# Side-chain substitutions in a minibinder against a Burkholderia metallica DUF6678 protein

Target, a DUF6678 family protein or possibly one domain of it: MADALPRGIDKAKIRSQAQKKFAGSLANDTKWNELISFMRGLDGWRPSYRSKWINGHVSGWDVEWFYHLPFPFVGVEWMDLGLREQASVRHEVIDHSTLVLSKLAEIGFEFEVRGDVARIWGYAPKSYEDFPRDDFSGA

Starting minibinder, 83 residues: SIEFPEKVKDITAGRILELARKLRKTTDPENRRYLKARIRNRARIVYGSLEKLEEYIRRYAKRKNLTPEELEDVKTLIEMIKE

Predicted starting complex, target first:
Amino acid sequence: MADALPRGIDKAKIRSQAQKKFAGSLANDTKWNELISFMRGLDGWRPSYRSKWINGHVSGWDVEWFYHLPFPFVGVEWMDLGLREQASVRHEVIDHSTLVLSKLAEIGFEFEVRGDVARIWGYAPKSYEDFPRDDFSGA
Amino acid sequence: SIEFPEKVKDITAGRILELARKLRKTTDPENRRYLKARIRNRARIVYGSLEKLEEYIRRYAKRKNLTPEELEDVKTLIEMIKE
Repeated sequence: MADALPRGIDKAKIRSQAQKKFAGSLANDTKWNELISFMRGLDGWRPSYRSKWINGHVSGWDVEWFYHLPFPFVGVEWMDLGLREQASVRHEVIDHSTLVLSKLAEIGFEFEVRGDVARIWGYAPKSYEDFPRDDFSGA
Repeated sequence: SIEFPEKVKDITAGRILELARKLRKTTDPENRRYLKARIRNRARIVYGSLEKLEEYIRRYAKRKNLTPEELEDVKTLIEMIKE
């Protein structure tokens, strides 16, 4: 699932590149599989997401949690999740933060929250300035 | 602010104590800064602050049957919080 590998992709090469670029791994296939299973099991709403790959590419936002995911996840530097739903019928904003963030914490991801976005870290950056800060709400 | 279930707070406390153990065993200043930053991030997200993490960890340590090594991890964490 999270370790699914399209033809021609070498996971060992991806791991080698990550070791050169980052201080260490903060996630693994088990954690990503738990996240994917959770998201696929949601009814009515799923977070939007985007990802940054270890080659520097940043994807657009997507909502499809079956076939569009950034496999293989060993190549994901970080994944952003949108925490709010805009209900078009009533123009209401529904905040799903408790649901989503509780699951991230339960799984054991290293993540940060900035406004209505949660960033899940796949790798620890080598620069301290890039690592999550302790205040995202501006307190 | 988000109020997390006690199960999540307990799981997070255990993971923070694992980081405290690594912090106790790490001498490199840059690696120590990263470990402290990871602890602070989890504390803010799950407990709201380092002060609330300390309150929770003290109750956690009284409630759990911690080993002597795990009690040393608690001590390390509390020392870091008071820095």

## The site

The target site comprised a helix running from Ser97 to Ile107, the following Gly108–Glu110 loop, a strand bearing Phe111, and a neighbouring surface that included Tyr128, Phe131 and Asp134. The binder's N-terminal loop and helix 1 lay against the target helix and the start of the loop, while its helix 2 covered the remainder. All structures and outcomes described here are computational predictions, and none was measured. Each design was made from, and compared with, the best one so far, called the working design.

## The aromatic patch and the binder's N terminus

The first design carried Y34F in helix 2. Binder Tyr34 had hydrogen-bonded to the target backbone from Pro125 to Tyr128 and packed against Phe131. The substitution was predicted to be beneficial and entered the working design. Phe34 lay against target Lys126, Ser127, Tyr128 and Phe131, suggesting that the ring's packing mattered more than the hydroxyl, which is costly to strip of water.

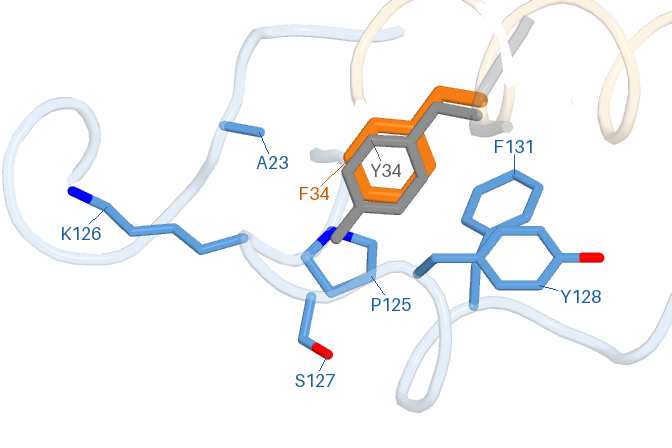
Y34F, with the old side chain in gray, the new one in orange, and target residues including Lys126, Tyr128 and Phe131 in blue. In every panel, a dashed line is a polar contact in that particular model; the text goes by what most predictions agree on, which may be fewer bonds.

The next design combined I2P, E3V, T27S and R33K. Binder Ile2 had rested on target Ser97 and Thr98, Glu3 had grazed Thr98, Arg33 had leaned on Tyr128, and Thr27 had no stable partner. Predicted to be beneficial, all four were carried forward. The binder repositioned, bringing Pro2 and Phe4 onto target Val113, while Val3, Ser27 and Lys33 made no lasting contact. Proline may have stiffened the loop, although no substitution was tested alone.

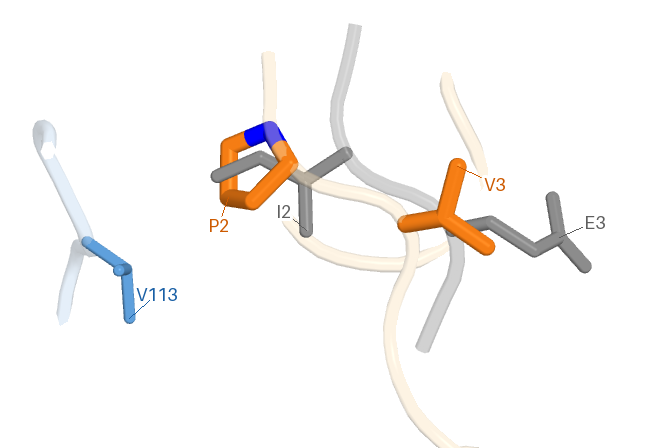
I2P and E3V near target Val113, with the old binder superposed on the new pose.

V8L, R15M, F34T and A37H followed. Binder Val8 had packed against target Leu101 and Ser102, Phe34 against Ala23, Gly24 and Ala124, and Ala37 against Tyr128. Arg15 had hydrogen-bonded to the backbone of target Glu106 and Ile107 and lain on Gly108. The set was predicted to be strongly deleterious, and the binder could not be placed reliably. Lost hydrogen bonds, a missing ring or crowding at position 37 could each have contributed.

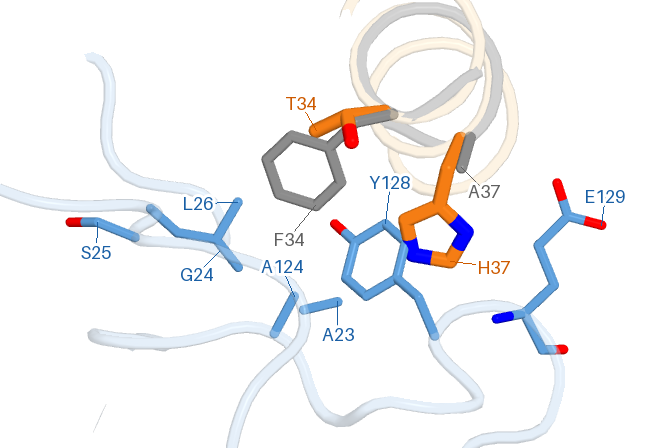
F34T and A37H superposed on the earlier pose, near target Ala23, Gly24, Ala124 and Tyr128.

## The target helix and the acidic residues beyond it

Another design introduced I11V, R40Y and R44Y. Binder Ile11 had sat against target Ser102, Ala105 and Glu106, Arg40 had brushed Glu129, and Arg44 lacked a consistent contact. This combination was also predicted to be strongly deleterious. In a shifted pose, Val11 scarcely reached the target helix, Tyr40 found no partner, and Tyr44 hydrogen-bonded to the backbone of target Gly138. Thinner packing and less positive charge near an acidic surface were both plausible causes.

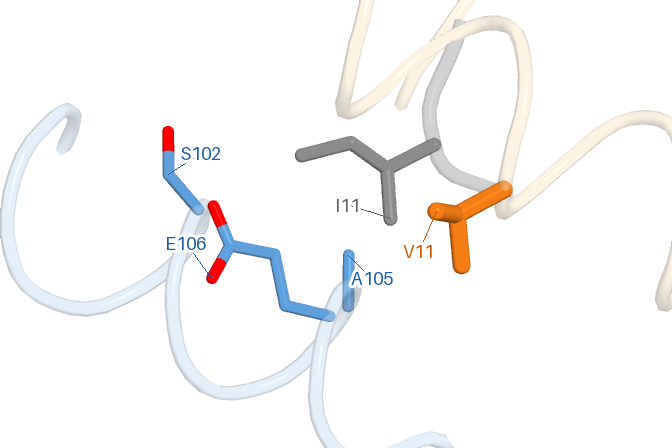
I11V beside target Ser102, Ala105 and Glu106.

K7R, R15K, R38Y and R42N altered four basic residues. Binder Lys7 had touched target Ser102, and Arg15 had held the backbone at the helix end. Arg38 had formed a salt bridge with target Glu110 and packed on Leu26 and Tyr128, while Arg42 had lain against Glu110 and hydrogen-bonded to the Phe111 backbone. The predicted effect was strongly deleterious, with no dependable binding mode. Removing both positive charges beside Glu110 was one likely contributor.

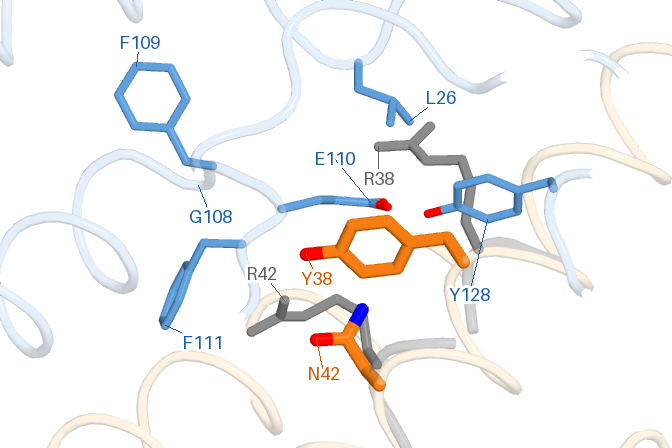
R38Y and R42N superposed on the earlier pose, around target Leu26, Glu110, Phe111 and Tyr128.

F4Q, V8L, R15K and F34A were then made together. Binder Phe4 had packed against target Leu101, Phe111 and Val113, Val8 and Arg15 had met the target helix, and Phe34 had adjoined Ala124. These substitutions were predicted to be strongly deleterious and left the pose unresolved. Two aromatic rings had gone, and lysine, though still positive, may not have reproduced arginine's hydrogen bonding.

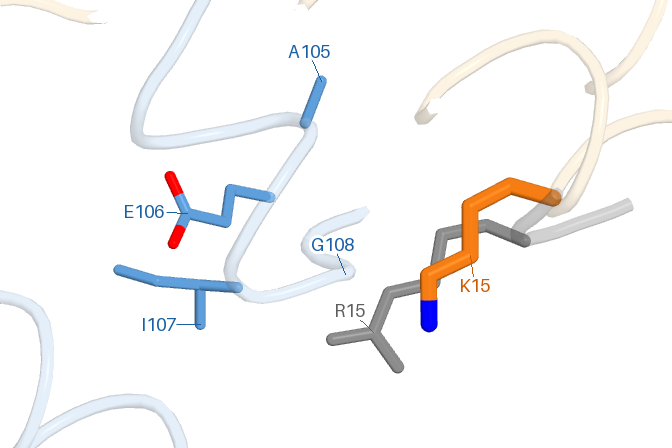
R15K beside target Glu106, Ile107 and Gly108.

A further design contained F4E, R15Q, R40A and R44Q. It replaced the ring against target Leu101, the arginine at the target helix end, and two arginines with little or no contact. It too was predicted to be strongly deleterious, and no credible complex emerged. Glutamate probably suited the hydrophobic patch poorly, and every substitution moved the binder's charge in the negative direction, opposite an acidic site.

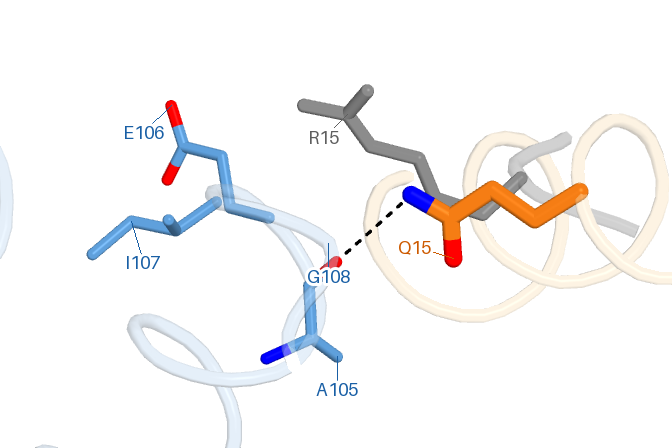
R15Q next to target residues Ala105 to Gly108.

In the design with K7S, L19Y and R42Q, the replaced residues had touched target Ser102 (Lys7), skimmed Glu110 (Leu19), and engaged Glu110 and the Phe111 backbone (Arg42). The prediction was strongly deleterious, with the binder's placement uncertain. Glutamine can donate hydrogen bonds but cannot balance Glu110's charge, although the other substitutions may have shared responsibility.

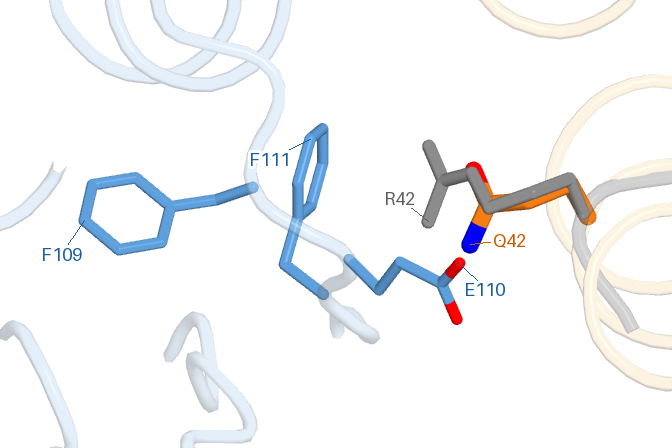
R42Q superposed on the earlier pose, beside target Phe109, Glu110 and Phe111.

## The hydrophobic patch, the helix end and the rim

F4K alone replaced the binder ring that lay on target Leu101, Phe111 and Val113. It was predicted to be strongly deleterious, and the binder no longer adopted a well-defined pose. Together with the glutamine and glutamate designs, this suggested that the patch needed a nonpolar partner and accepted neither charge.

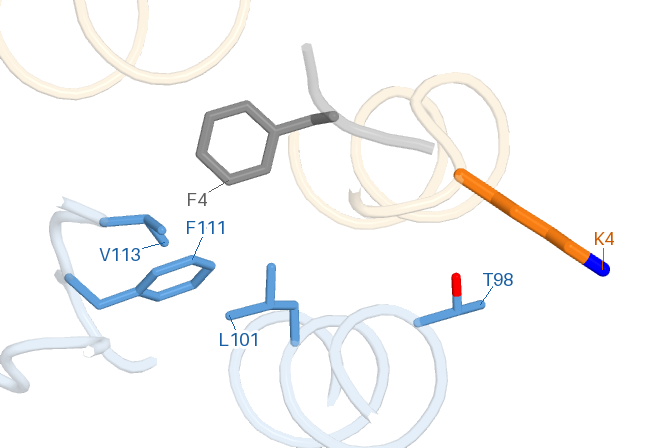
F4K superposed on the earlier pose, among target Thr98, Leu101, Phe111 and Val113.

R15S, also made singly, shortened the binder side chain that bonded to the backbone of target Glu106 and Ile107. A strongly deleterious effect was predicted. Ser15 made no stable contact, and the binder slid away from target Val113. Backbone carbonyls are exposed at a helix's C-terminal end, and arginine probably capped them with a reach and spread of hydrogen-bond donors that serine, methionine, glutamine and lysine could not match.

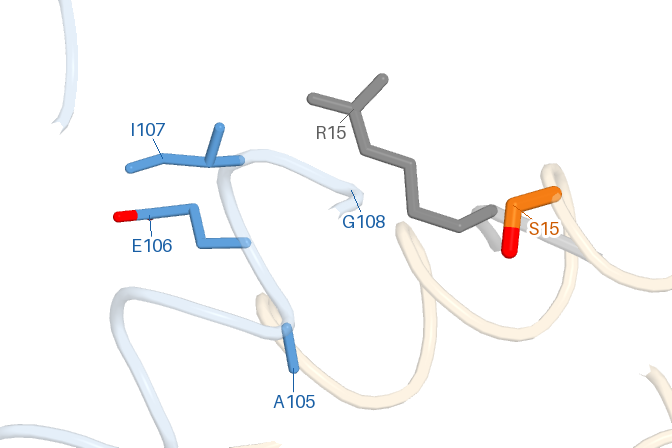
R15S opposite target Glu106, Ile107 and Gly108.

R40N changed a binder residue that had only a glancing contact with target Glu129. The substitution was predicted to be strongly deleterious, yielding no trustworthy pose. So faint a contact did not explain the result. Longer-range attraction may have been lost, or asparagine may have destabilised helix 2.

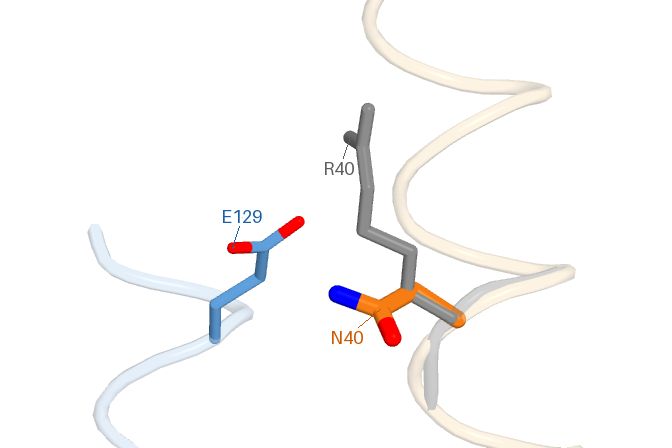
R40N superposed on the earlier pose, near target Glu129.

## Around Glu106, Glu110 and the strand

K7R, V8T and L50Y came next. Binder Lys7 had touched target Ser102, Val8 had packed on Leu101 and Ser102, and Leu50, in helix 3, had no regular contact. The trio was predicted to be beneficial and gave the new working design. Arg7 formed a salt bridge with target Glu106 and Thr8 hydrogen-bonded to it, while Tyr50 remained unengaged. The pose shifted, taking binder Pro2 to Thr98, Phe4 from Val113 towards Ser102, and Phe34 onto Phe131.

Threonine resembles valine in shape but adds a hydroxyl, so the gain plausibly came from giving Glu106 polar partners. No substitution was isolated, however, and K7R had earlier appeared in an unfavourable combination.

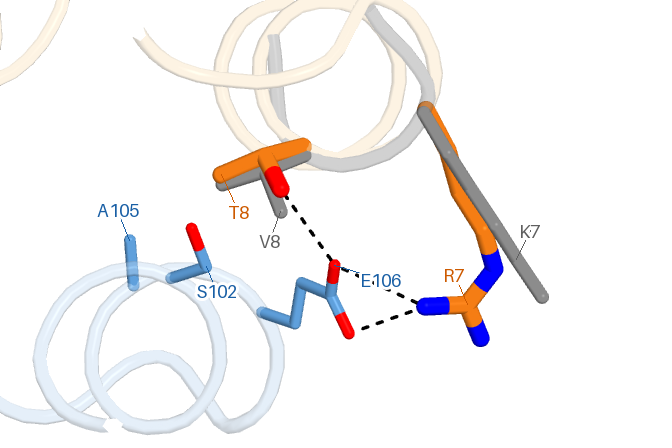
V8T and K7R beside target Ser102, Ala105 and Glu106, with the old binder superposed on the new pose.

R42A truncated a binder arginine that now formed a salt bridge with target Glu110 and a hydrogen bond to the Gly108 backbone. On its own, it was predicted to be strongly deleterious. Ala42 had no lasting contact with the target. In line with the asparagine and glutamine designs, this position appeared to need a long, positive side chain.

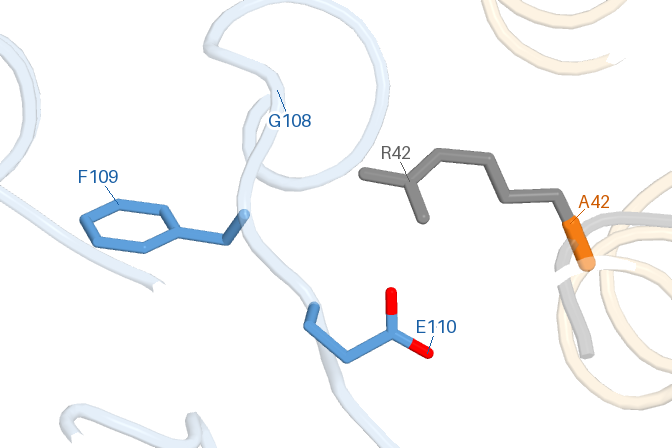
R42A facing target Gly108, Phe109 and Glu110.

N41Y was next combined with A43I and Y50K. Binder Asn41 had hydrogen-bonded to the backbone of target Phe111, whereas Ala43 and Tyr50 had no steady partners. The design was predicted to be strongly deleterious. Tyr41 retained a bond to that backbone and added packing on Glu110, and Ile43 and Lys50 stayed unengaged. The contacts therefore offered no clear explanation, although the ring may have been too bulky.

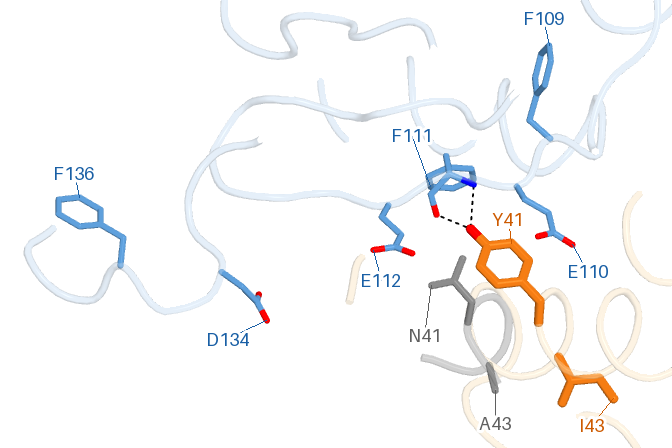
N41Y and A43I near target Glu110, Phe111, Asp134 and Phe136.

N41Y reappeared with F34Y and Y50V. Binder Phe34 had been packed among target Leu26, Ala124 and Phe131, Asn41 bonded to the strand, and Tyr50 without contact. Again the predicted outcome was strongly deleterious. Tyr34 exchanged that packing for a hydrogen bond to the backbone of target Ser25, Tyr41 behaved as before, and Val50 found no partner. This agreed with the earlier preference for phenylalanine at position 34, but the effects could not be separated.

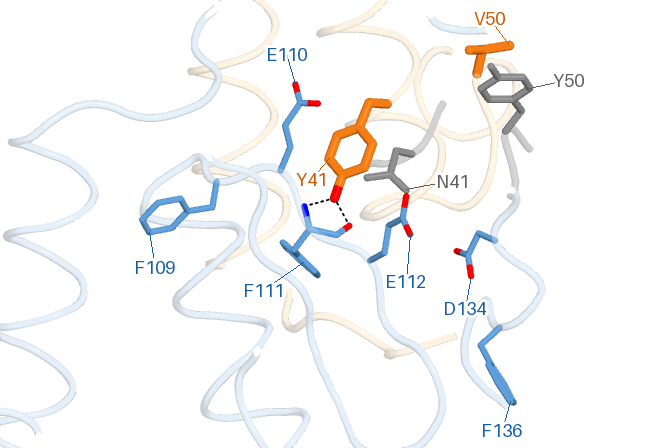
N41Y and Y50V, with target residues including Glu110, Phe111 and Phe136.

K33M, R40Q and I45L were tested together. Binder Lys33 had grazed target Tyr128, Arg40 had brushed Asp134 and Phe136, and Ile45 had packed on Phe111. They were predicted to be deleterious, though less severely than the preceding set. Met33 packed on Tyr128, Gln40 on Asp134 and Leu45 on Phe111, but binder Phe34 left Leu26 and Ala124 for Tyr128. That displacement, or the loss of positive charge, may have outweighed the new packing.

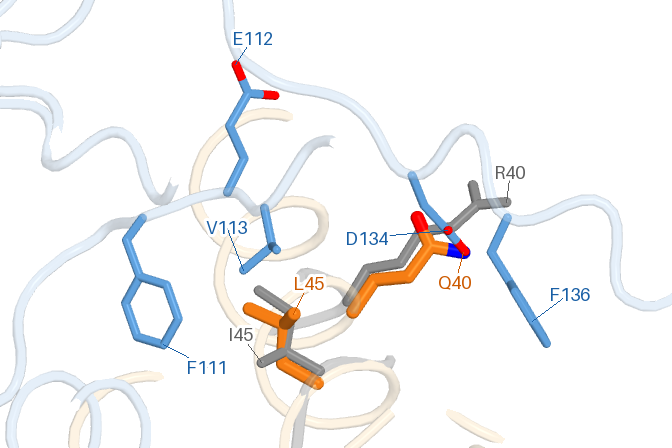
I45L and R40Q near target Phe111, Asp134 and Phe136.

I11T, R15G, I45L and Y50T formed another design. Binder Ile11 had rested on target Glu106, Arg15 had bonded to the helix end, Ile45 had covered Phe111, and Tyr50 had been free of contacts. The combination was predicted to be strongly deleterious, with no reliable pose. Given the serine result, losing Arg15 may have been sufficient, and glycine also tends to weaken helices.

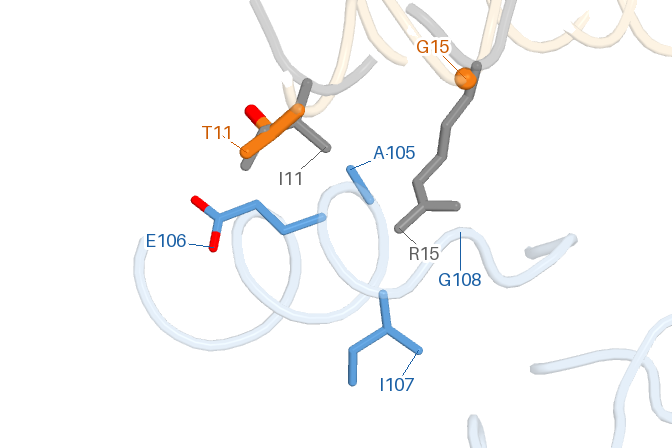
R15G and I11T superposed on the earlier pose, beside target Ala105 to Gly108.

## What the target favours in a binder

The best design carried I2P, E3V, K7R, V8T, T27S, R33K, Y34F and L50Y. It was predicted to bind far better than the starting binder, through a confidently modelled interface.

Its sequence was: SPVFPERTKDITAGRILELARKLRKTSDPENRKFLKARIRNRARIVYGSYEKLEEYIRRYAKRKNLTPEELEDVKTLIEMIKE

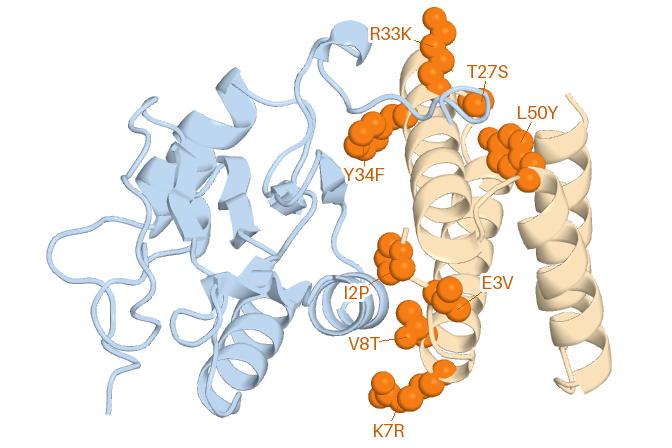
The final complex, with the target in pale blue, the binder in pale orange, and side chains that differ from the start as orange spheres.

The predictions favoured hydrophobic packing on either side of a polar centre. Single substitutions supported binder Phe4 against target Leu101, phenylalanine over tyrosine at binder position 34, Arg15 at the end of the target helix, and Arg42 at Glu110. Binder Arg40 was also preferred, for reasons its contacts did not reveal.

Evidence from combinations was less direct. It favoured binder Arg7 and Thr8 as polar partners for target Glu106, with Ile11 packing alongside, and Arg38 and Arg44 as counter-charges for Glu110 and Asp134. It was also consistent with a small Ala37 against Tyr128, a compact Asn41 at the Phe111 backbone, and a hydrophobic Ile45 on Phe111.

The predictions disfavoured polar or charged residues at binder position 4, every tested replacement of Arg15, Arg40 or Arg42, and designs that lost the ring at position 34 or added one at position 41. New contacts did not by themselves improve predicted binding, and the favoured designs kept both the aromatic packing and the arginines facing this acidic site.